Side-chain replacements in a nanobody designed against a DUF4242 domain-containing protein

The target, a DUF4242 domain-containing protein from Actinomycetes: MPRYLVERTFTDGLDIPMNADGVATCSAVVNANTKQDVTWVHSYVTTDKTSTFCIYDAPSPEAIRAAAEETQLPIDRITEVRVLDPYFYV

The starting nanobody, numbered sequentially along the chain: QVQLVESGGGVVQPGRSLRLSCAASGSVSGLFEMGWYRQAPGKQRELVASITIVYRNRNYADSVKGRFTISRDNSKNTMYLQMNSLKPEDTAVYYCYASRFDISNPYSTEKIHYWGQGTQVTVSS

The two are predicted to dock like this:
């Protein structure tokens, strides 16, 4: 499964509250990803919360865009990537 | 069950401003998006502006960009539409709407929509 880096911008800052609003939004995002065979690995969020760098395993960039459209997630860029891990060099 | 109540409509002259309010009540936890649609006589209902609750992304119809501003009070379940530089073509009934995802099915991305009863905005000389 190819791996992708997805860059997103949230002009007013991303705030996913630890409450029912956050749970509902995240659940909908997971549902949309599942429909497209997209797996969220993890994300990095800048300290001002205006940028995210999300790692996905997905069949294609088009699958990522289709899933994001259903939940109105913004996408700035999708780049196919490979893992470089220091543990590989022990 | 979500109830939406609009207020702030009225009759104004071209070039003036109005501020619409939409108060949401009932089961308001877990809403995904709130926004405004409008419908002029003999025309289809069209999106005016929307805001996502968690992302806070704003979307505007091209015809209102730069003139209308959507906002939401984080401490209340109230959404606002500031309408500046009003034109006769802005005359319509304005409906507040809200949506949530139906997450009862883990593969569903279906939305549940809620509508207010509408408030009339009339822009005339």
């Amino acid at each position: 499964m190819p791996r992708y880096l997805v860059e997103r911008t949230f002009t007013d800052g991303l705030d996913i509250p630890m409450n029912a609003d956050g749970v509902a939004t995240c659940s909908a995002v997971v549902n949309a990803n599942t429909k497209q065979d997209v797996t969220w690995v993890h994300s990095y969020v800048t300290t001002d919360k205006t940028s995210t760098f999300c790692i996905y395993d997905a069949p294609s960039p088009e699958a990522i865009r289709a899933a994001a459209e259903e939940t109105q997630l913004p996408i700035d860029r999708i780049t196919e990537v490979r893992v470089l891990d220091p543990y590989f060099y022990v | 069950q979500v109830q939406l109540v609009e207020s702030g409509g009225g009759v104004v002259q071209p070039g003036r401003s109005l501020r619409l309010s939409c108060a949401a009540s009932g089961s308001v936890s877990g809403l995904f998006e709130m926004g405004w649609y409008r419908q002029a006589p003999g025309k289809q209902r069209e999106l005016v502006a929307s805001i996502t609750i968690v992302y806070r992304n704003r979307n505007y119809a091209d015809s209102v960009k730069g003139r209308f501003t959507i906002s939401r009070d984080n401490s209340k379940n109230t959404m606002y539409l500031q309408m500046n530089s009003l034109k006769p073509e802005d005359t319509a009934v304005y409906y507040c709407y809200a949506s949530r995802f139906d997450i009862s099915n883990p593969y569903s991305t279906e939305k549940i929509h809620y509508w207010g009863q509408g408030t009339q905005v009339t822009v005339s000389s």

All structures and binding effects here are predicted, not measured, and could be mistaken.

Q: Is any binding penalty predicted from p.Leu31Lys+p.Tyr55Asn?

A: Yes, a large one. In the starting design, which is the first parent, CDR1's Leu31 only grazes target Asp21. CDR2's Tyr55 rests against target Phe10, Thr25, Gln72 and Leu73 and hydrogen-bonds to the Thr71 backbone. The variant cannot be placed reliably on the target. Losing the ring is the likelier cause, though this pair cannot establish that.

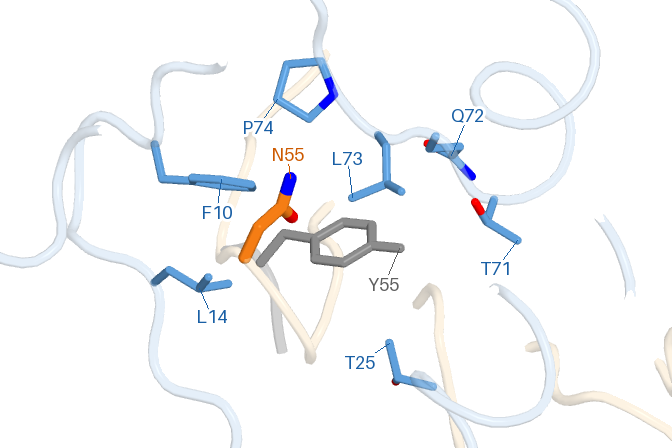
Binder p.Tyr55Asn, laid onto the parent's pose near target Phe10, Thr25, Gln72 and Leu73, with the old side chain gray, the new one orange and target residues blue. Here and below, any dashes link polar atoms that lie close in one sampled model; the discussion ignores those that don't recur across predictions.

Q: Does p.Arg56Ile strengthen the modelled binding?

A: No, it stays about the same. In CDR2, Arg56 lies against target Asp12 and hydrogen-bonds to the backbone of Asp12 and Gly13. Isoleucine keeps only the Asp12 contact. New contacts from binder Thr52 and Asn59 to target Gln72 may compensate.

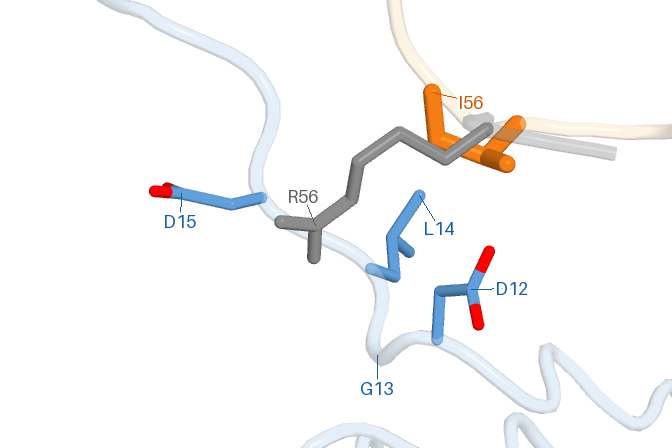
Binder p.Arg56Ile beside target Asp12, Gly13 and Asp15.

Q: Does p.Tyr107Asn+p.Ser108Gly improve complementarity at the interface?

A: No, predicted binding is essentially unchanged. Replacing CDR3's Tyr107 gives up a contact with target Thr34. Glycine preserves Ser108's hydrogen bond to target Asn31, which is made through the binder's backbone and needs no side chain.

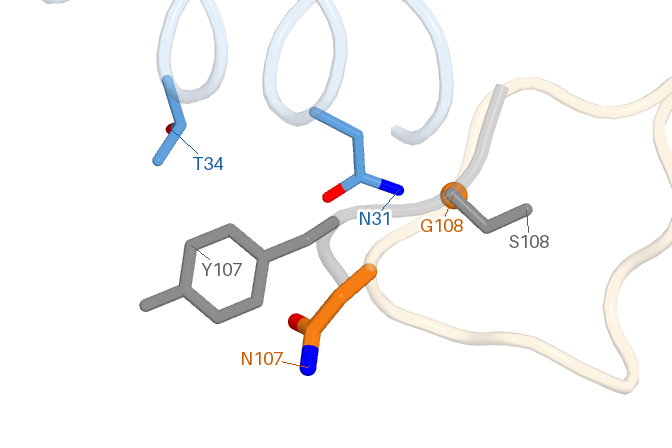
Binder p.Tyr107Asn+p.Ser108Gly beside target Asn31 and Thr34.

Q: Which predicted bin takes p.Ile103Thr: stronger binder, weaker binder or no change?

A: No change to speak of. CDR3's Ile103 leans on Ala24, Ser27 and Ala28 of a target helix, whereas the smaller, more polar threonine finds no lasting partner. That nonpolar contact apparently contributes little.

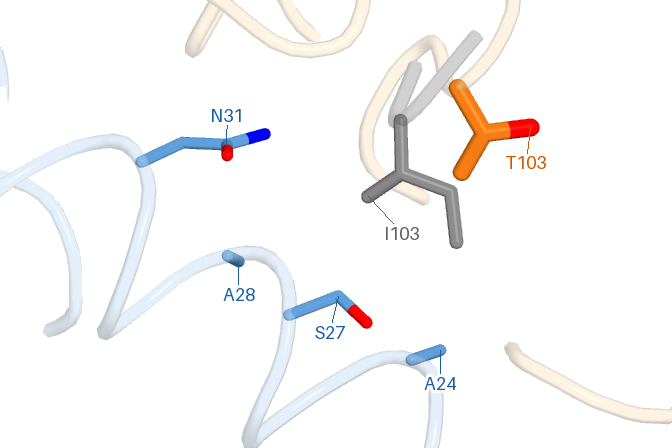
Binder p.Ile103Thr near target Ala24, Ser27 and Ala28.

Q: What is the computed verdict on p.Tyr55Glu: tighter, looser or the same?

A: Much looser. Again no dependable binding pose emerges, and this time the Tyr55 replacement acts alone. Glutamate probably cannot stand in for a ring against target Phe10 and Leu73, and burying its charge there would be costly.

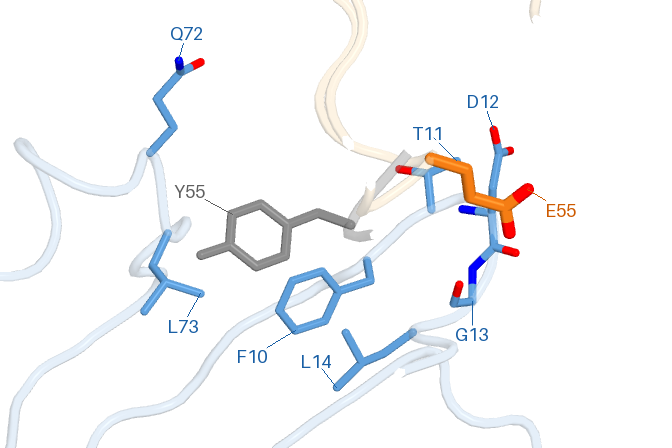
Binder p.Tyr55Glu, laid onto the parent's pose near target Phe10, Gln72 and Leu73.

Q: Does p.Val28Thr+p.Tyr107Gly carry a predicted binding penalty?

A: None, and no bonus either. Binder position 28, in CDR1, only brushes target Asp21 with either residue. Gly107 loses the tyrosine's contact with target Thr34, a further sign that this ring is dispensable.

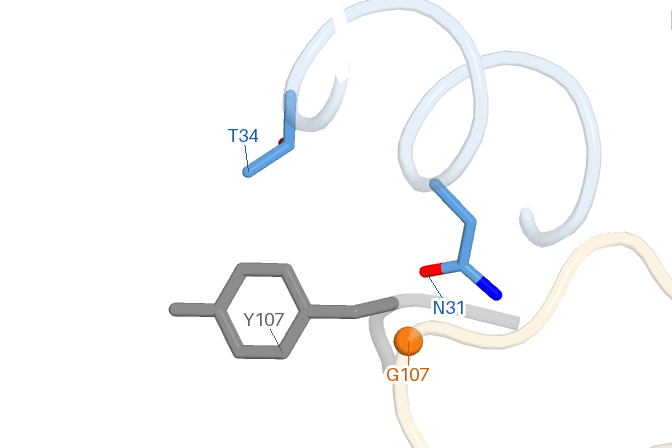
Binder p.Tyr107Gly near target Asn31 and Thr34.

Q: Is p.Asn105His expected to strengthen binding?

A: No, binding stays about level. The backbone of CDR3's Asn105 hydrogen-bonds to target Asn31, which histidine merely skims. The bond also vanishes harmlessly in several earlier trials, so it seems optional.

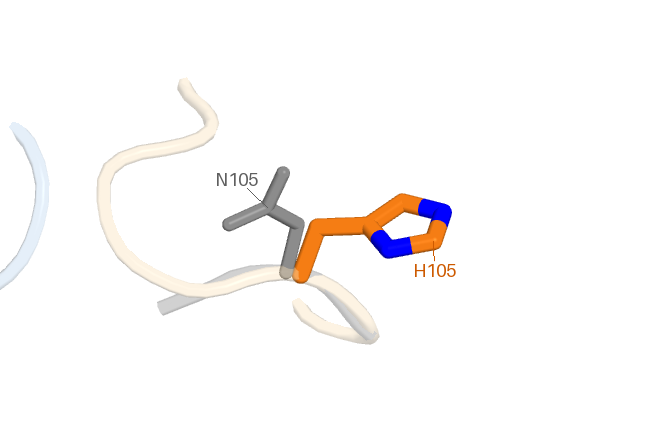
Binder p.Asn105His, with no target residue close enough to draw.

Q: Does p.Val28Trp+p.Leu31Pro improve the fit to the target?

A: No, computed binding hardly moves. Both CDR1 positions start with only a glancing contact to target Asp21. Proline retains it, and tryptophan finds no consistent partner, so its bulk apparently goes unused.

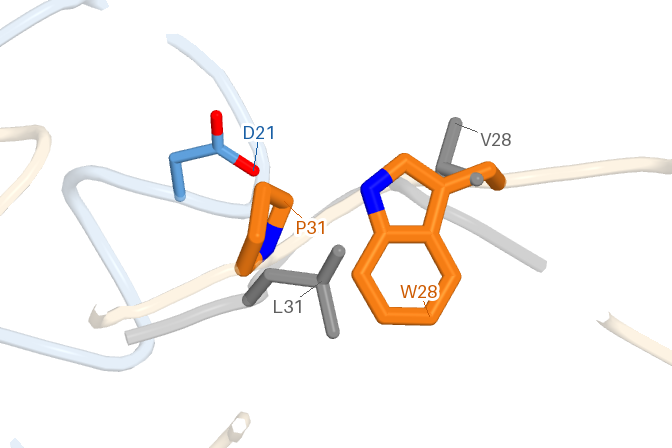
Binder p.Val28Trp+p.Leu31Pro near target Asp21.

Q: Does the prediction sort p.Phe101Leu as stronger, weaker or no change?

A: A far weaker binder. CDR3's Phe101 spans target Ala28 and Thr71, which lie on separate helices, and with leucine the model finds no convincing pose. Leucine is also hydrophobic, so the ring's size and flat shape probably matter.

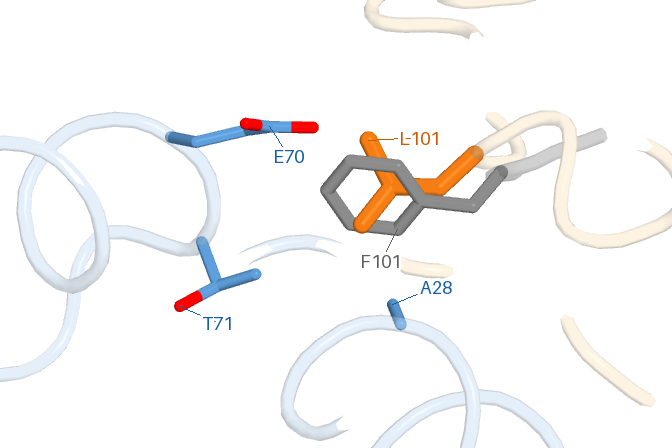
Binder p.Phe101Leu near target Ala28, Glu70 and Thr71.

Q: Is modelled binding tighter, looser or the same with p.Thr52Ile+p.Asn57Leu?

A: Tighter, and this variant becomes the parent. Both original CDR2 residues are polar and scarcely reach the target. Ile52 now presses against target Gln72, and Leu57 against target Phe10 and Pro74. Added nonpolar contact plausibly outweighs losses such as binder Glu33's hydrogen bond to Gln72, but neither replacement can be credited alone.

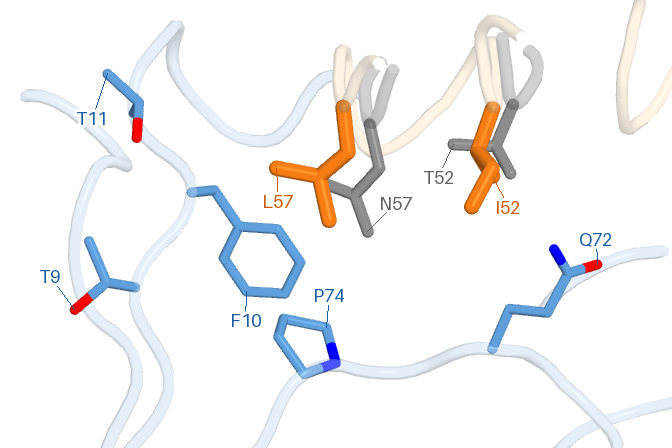
Binder p.Thr52Ile+p.Asn57Leu beside target Phe10, Gln72 and Pro74.

Q: Any predicted penalty from p.Arg56Trp?

A: Yes, a penalty. In this parent, Arg56 forms a salt bridge with target Asp15 as well as a hydrogen bond to the Asp12 backbone. Tryptophan only lies against Asp12, and binder Val54 loses its backbone bond to Asp15. Isoleucine was tolerated in a parent lacking that salt bridge, so the cost may reflect the lost charge pair, tryptophan's bulk, or both.

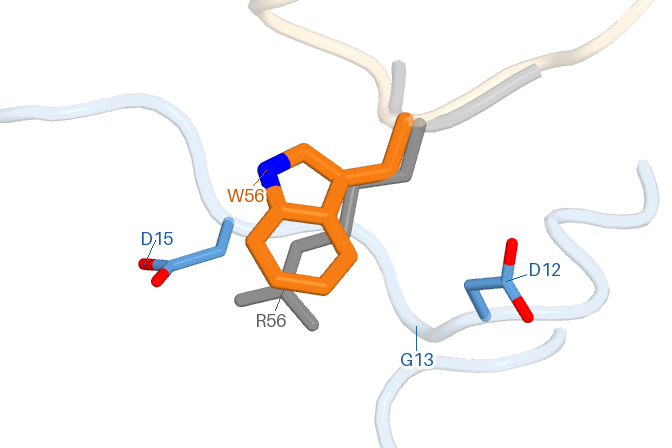
Binder p.Arg56Trp beside target Asp12, Gly13 and Asp15.

Q: Does p.Val54Gln strengthen binding to the target?

A: Yes, predicted binding strengthens, and the replacement is carried forward. CDR2's Val54 touches target Thr25 and pairs backbone to backbone with Asp15. Glutamine keeps that pairing, adds another with Ile16, lies along Ile16 and Pro17, and hydrogen-bonds to Thr25. Its longer, amide-tipped side chain seems suited to this partly polar junction of loop and helix.

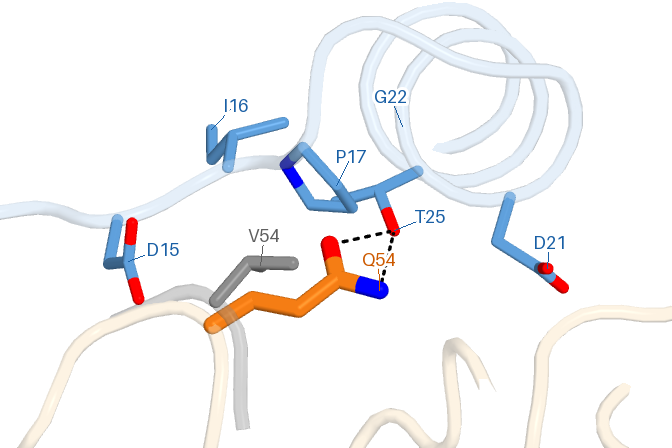
Binder p.Val54Gln among target Asp15, Ile16, Pro17 and Thr25.

Q: Does p.Ile53Met improve complementarity?

A: No, modelled binding is about the same. CDR2's Ile53 has only a faint contact with target Asp15, and methionine holds none steadily. Although its neighbours are engaged, this position seems to offer the target little.

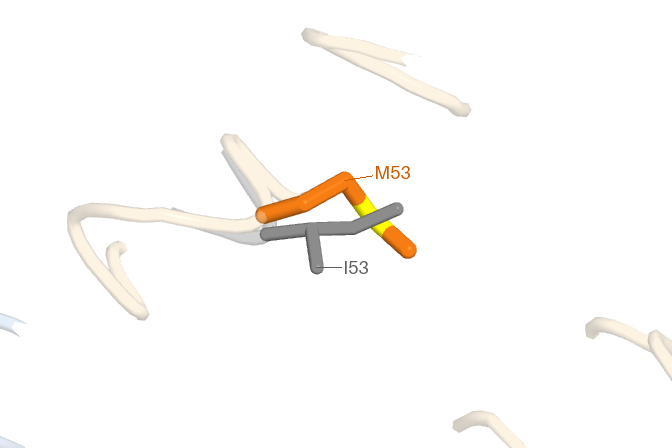
Binder p.Ile53Met, with no target residue close enough to draw.

Q: Stronger binder, weaker binder or no change: where does p.Thr109Ser fall?

A: A stronger binder by prediction, and the new parent. Serine keeps this CDR3 position's hydrogen bonds to target Lys35 and Glu70 and its contacts with Ala28 and Ala32, shedding only the one with Asn31. Elsewhere, binder Ser29, Gly30 and Gln54 gain hydrogen bonds to target Asp21, while binder Arg100 loses a salt bridge to it. Dropping a methyl group may let the nanobody settle differently, but the local contacts do not explain the gain.

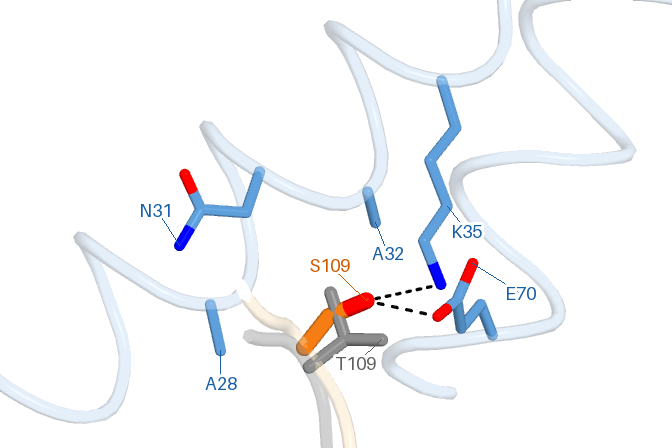
Binder p.Thr109Ser among target Ala28, Ala32, Lys35 and Glu70.

Q: What is the verdict on p.Arg58Lys: tighter, looser or the same?

A: About the same, as computed. CDR2's Arg58 forms a salt bridge with target Asp12, which the shorter lysine does not sustain. The bridge may be worth little, or the retained positive charge may suffice.

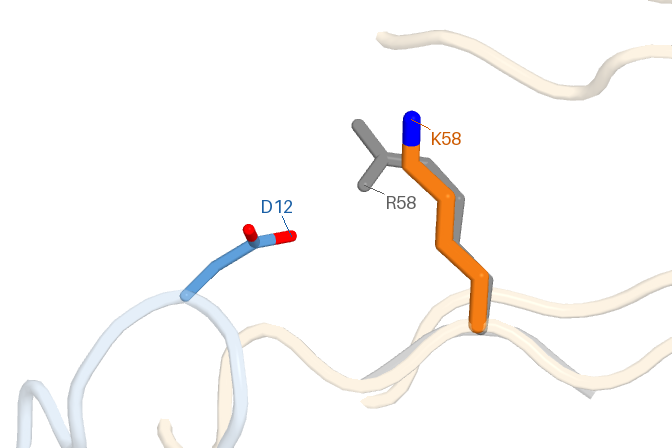
Binder p.Arg58Lys near target Asp12.

Q: Is a binding penalty expected from p.Ser108Glu?

A: Yes, there is one. Binder positions 108 and 106 both lose backbone hydrogen bonds to target Asn31, and binder Tyr55 and Phe101 each lose a contact. Since glycine was tolerated here in a paired replacement, glutamate's size or charge probably unsettles the CDR3 loop.

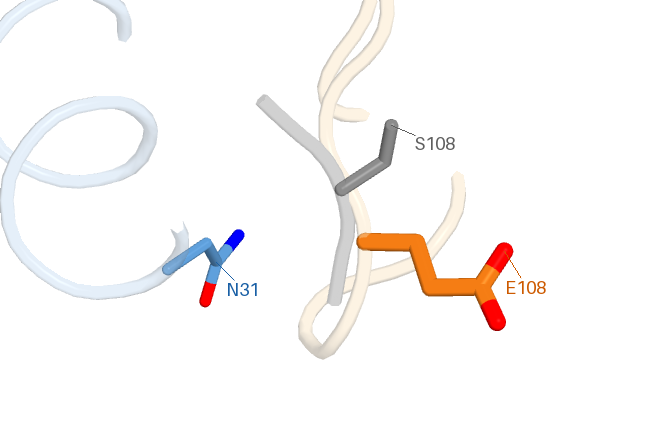
Binder p.Ser108Glu beside target Asn31.

The best design carries p.Thr52Ile+p.Val54Gln+p.Asn57Leu+p.Thr109Ser. It is predicted to bind far better than the starting nanobody, with moderate confidence in the modelled interface.

Its sequence: QVQLVESGGGVVQPGRSLRLSCAASGSVSGLFEMGWYRQAPGKQRELVASIIIQYRLRNYADSVKGRFTISRDNSKNTMYLQMNSLKPEDTAVYYCYASRFDISNPYSSEKIHYWGQGTQVTVSS

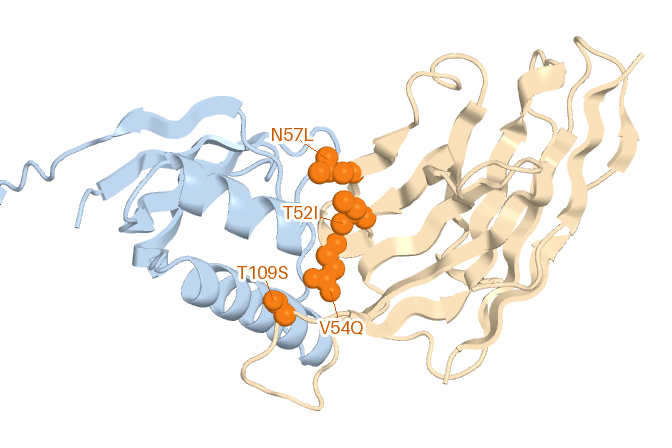
The final complex, with the target pale blue, the binder pale orange and the side chains that differ from the start as orange spheres.

Q: What do the predictions favor in a binder for this target?

A: Above all, they favor two aromatic anchors: binder Tyr55 against target Phe10, Gln72 and Leu73, and binder Phe101 across target Thr25, Ala28 and Thr71. Around these, they favor hydrophobic Ile52 and Leu57 as a pair, covering target Gln72, Phe10 and Pro74. Binder position 54 does well with glutamine, which hydrogen-bonds to target Thr25, and position 109 with a small hydroxyl side chain facing target Lys35 and Glu70. Arginine at binder 56 suits the acidic target loop bearing Asp12 and Asp15, though it is not always essential.

The predictions disfavor removing either aromatic ring, or placing tryptophan at binder 56 or glutamate at 108, where small residues preserve the backbone bond to target Asn31. Binder positions 28, 53, 58, 103, 105 and 107 tolerate the replacements tried but show no predicted gain from them.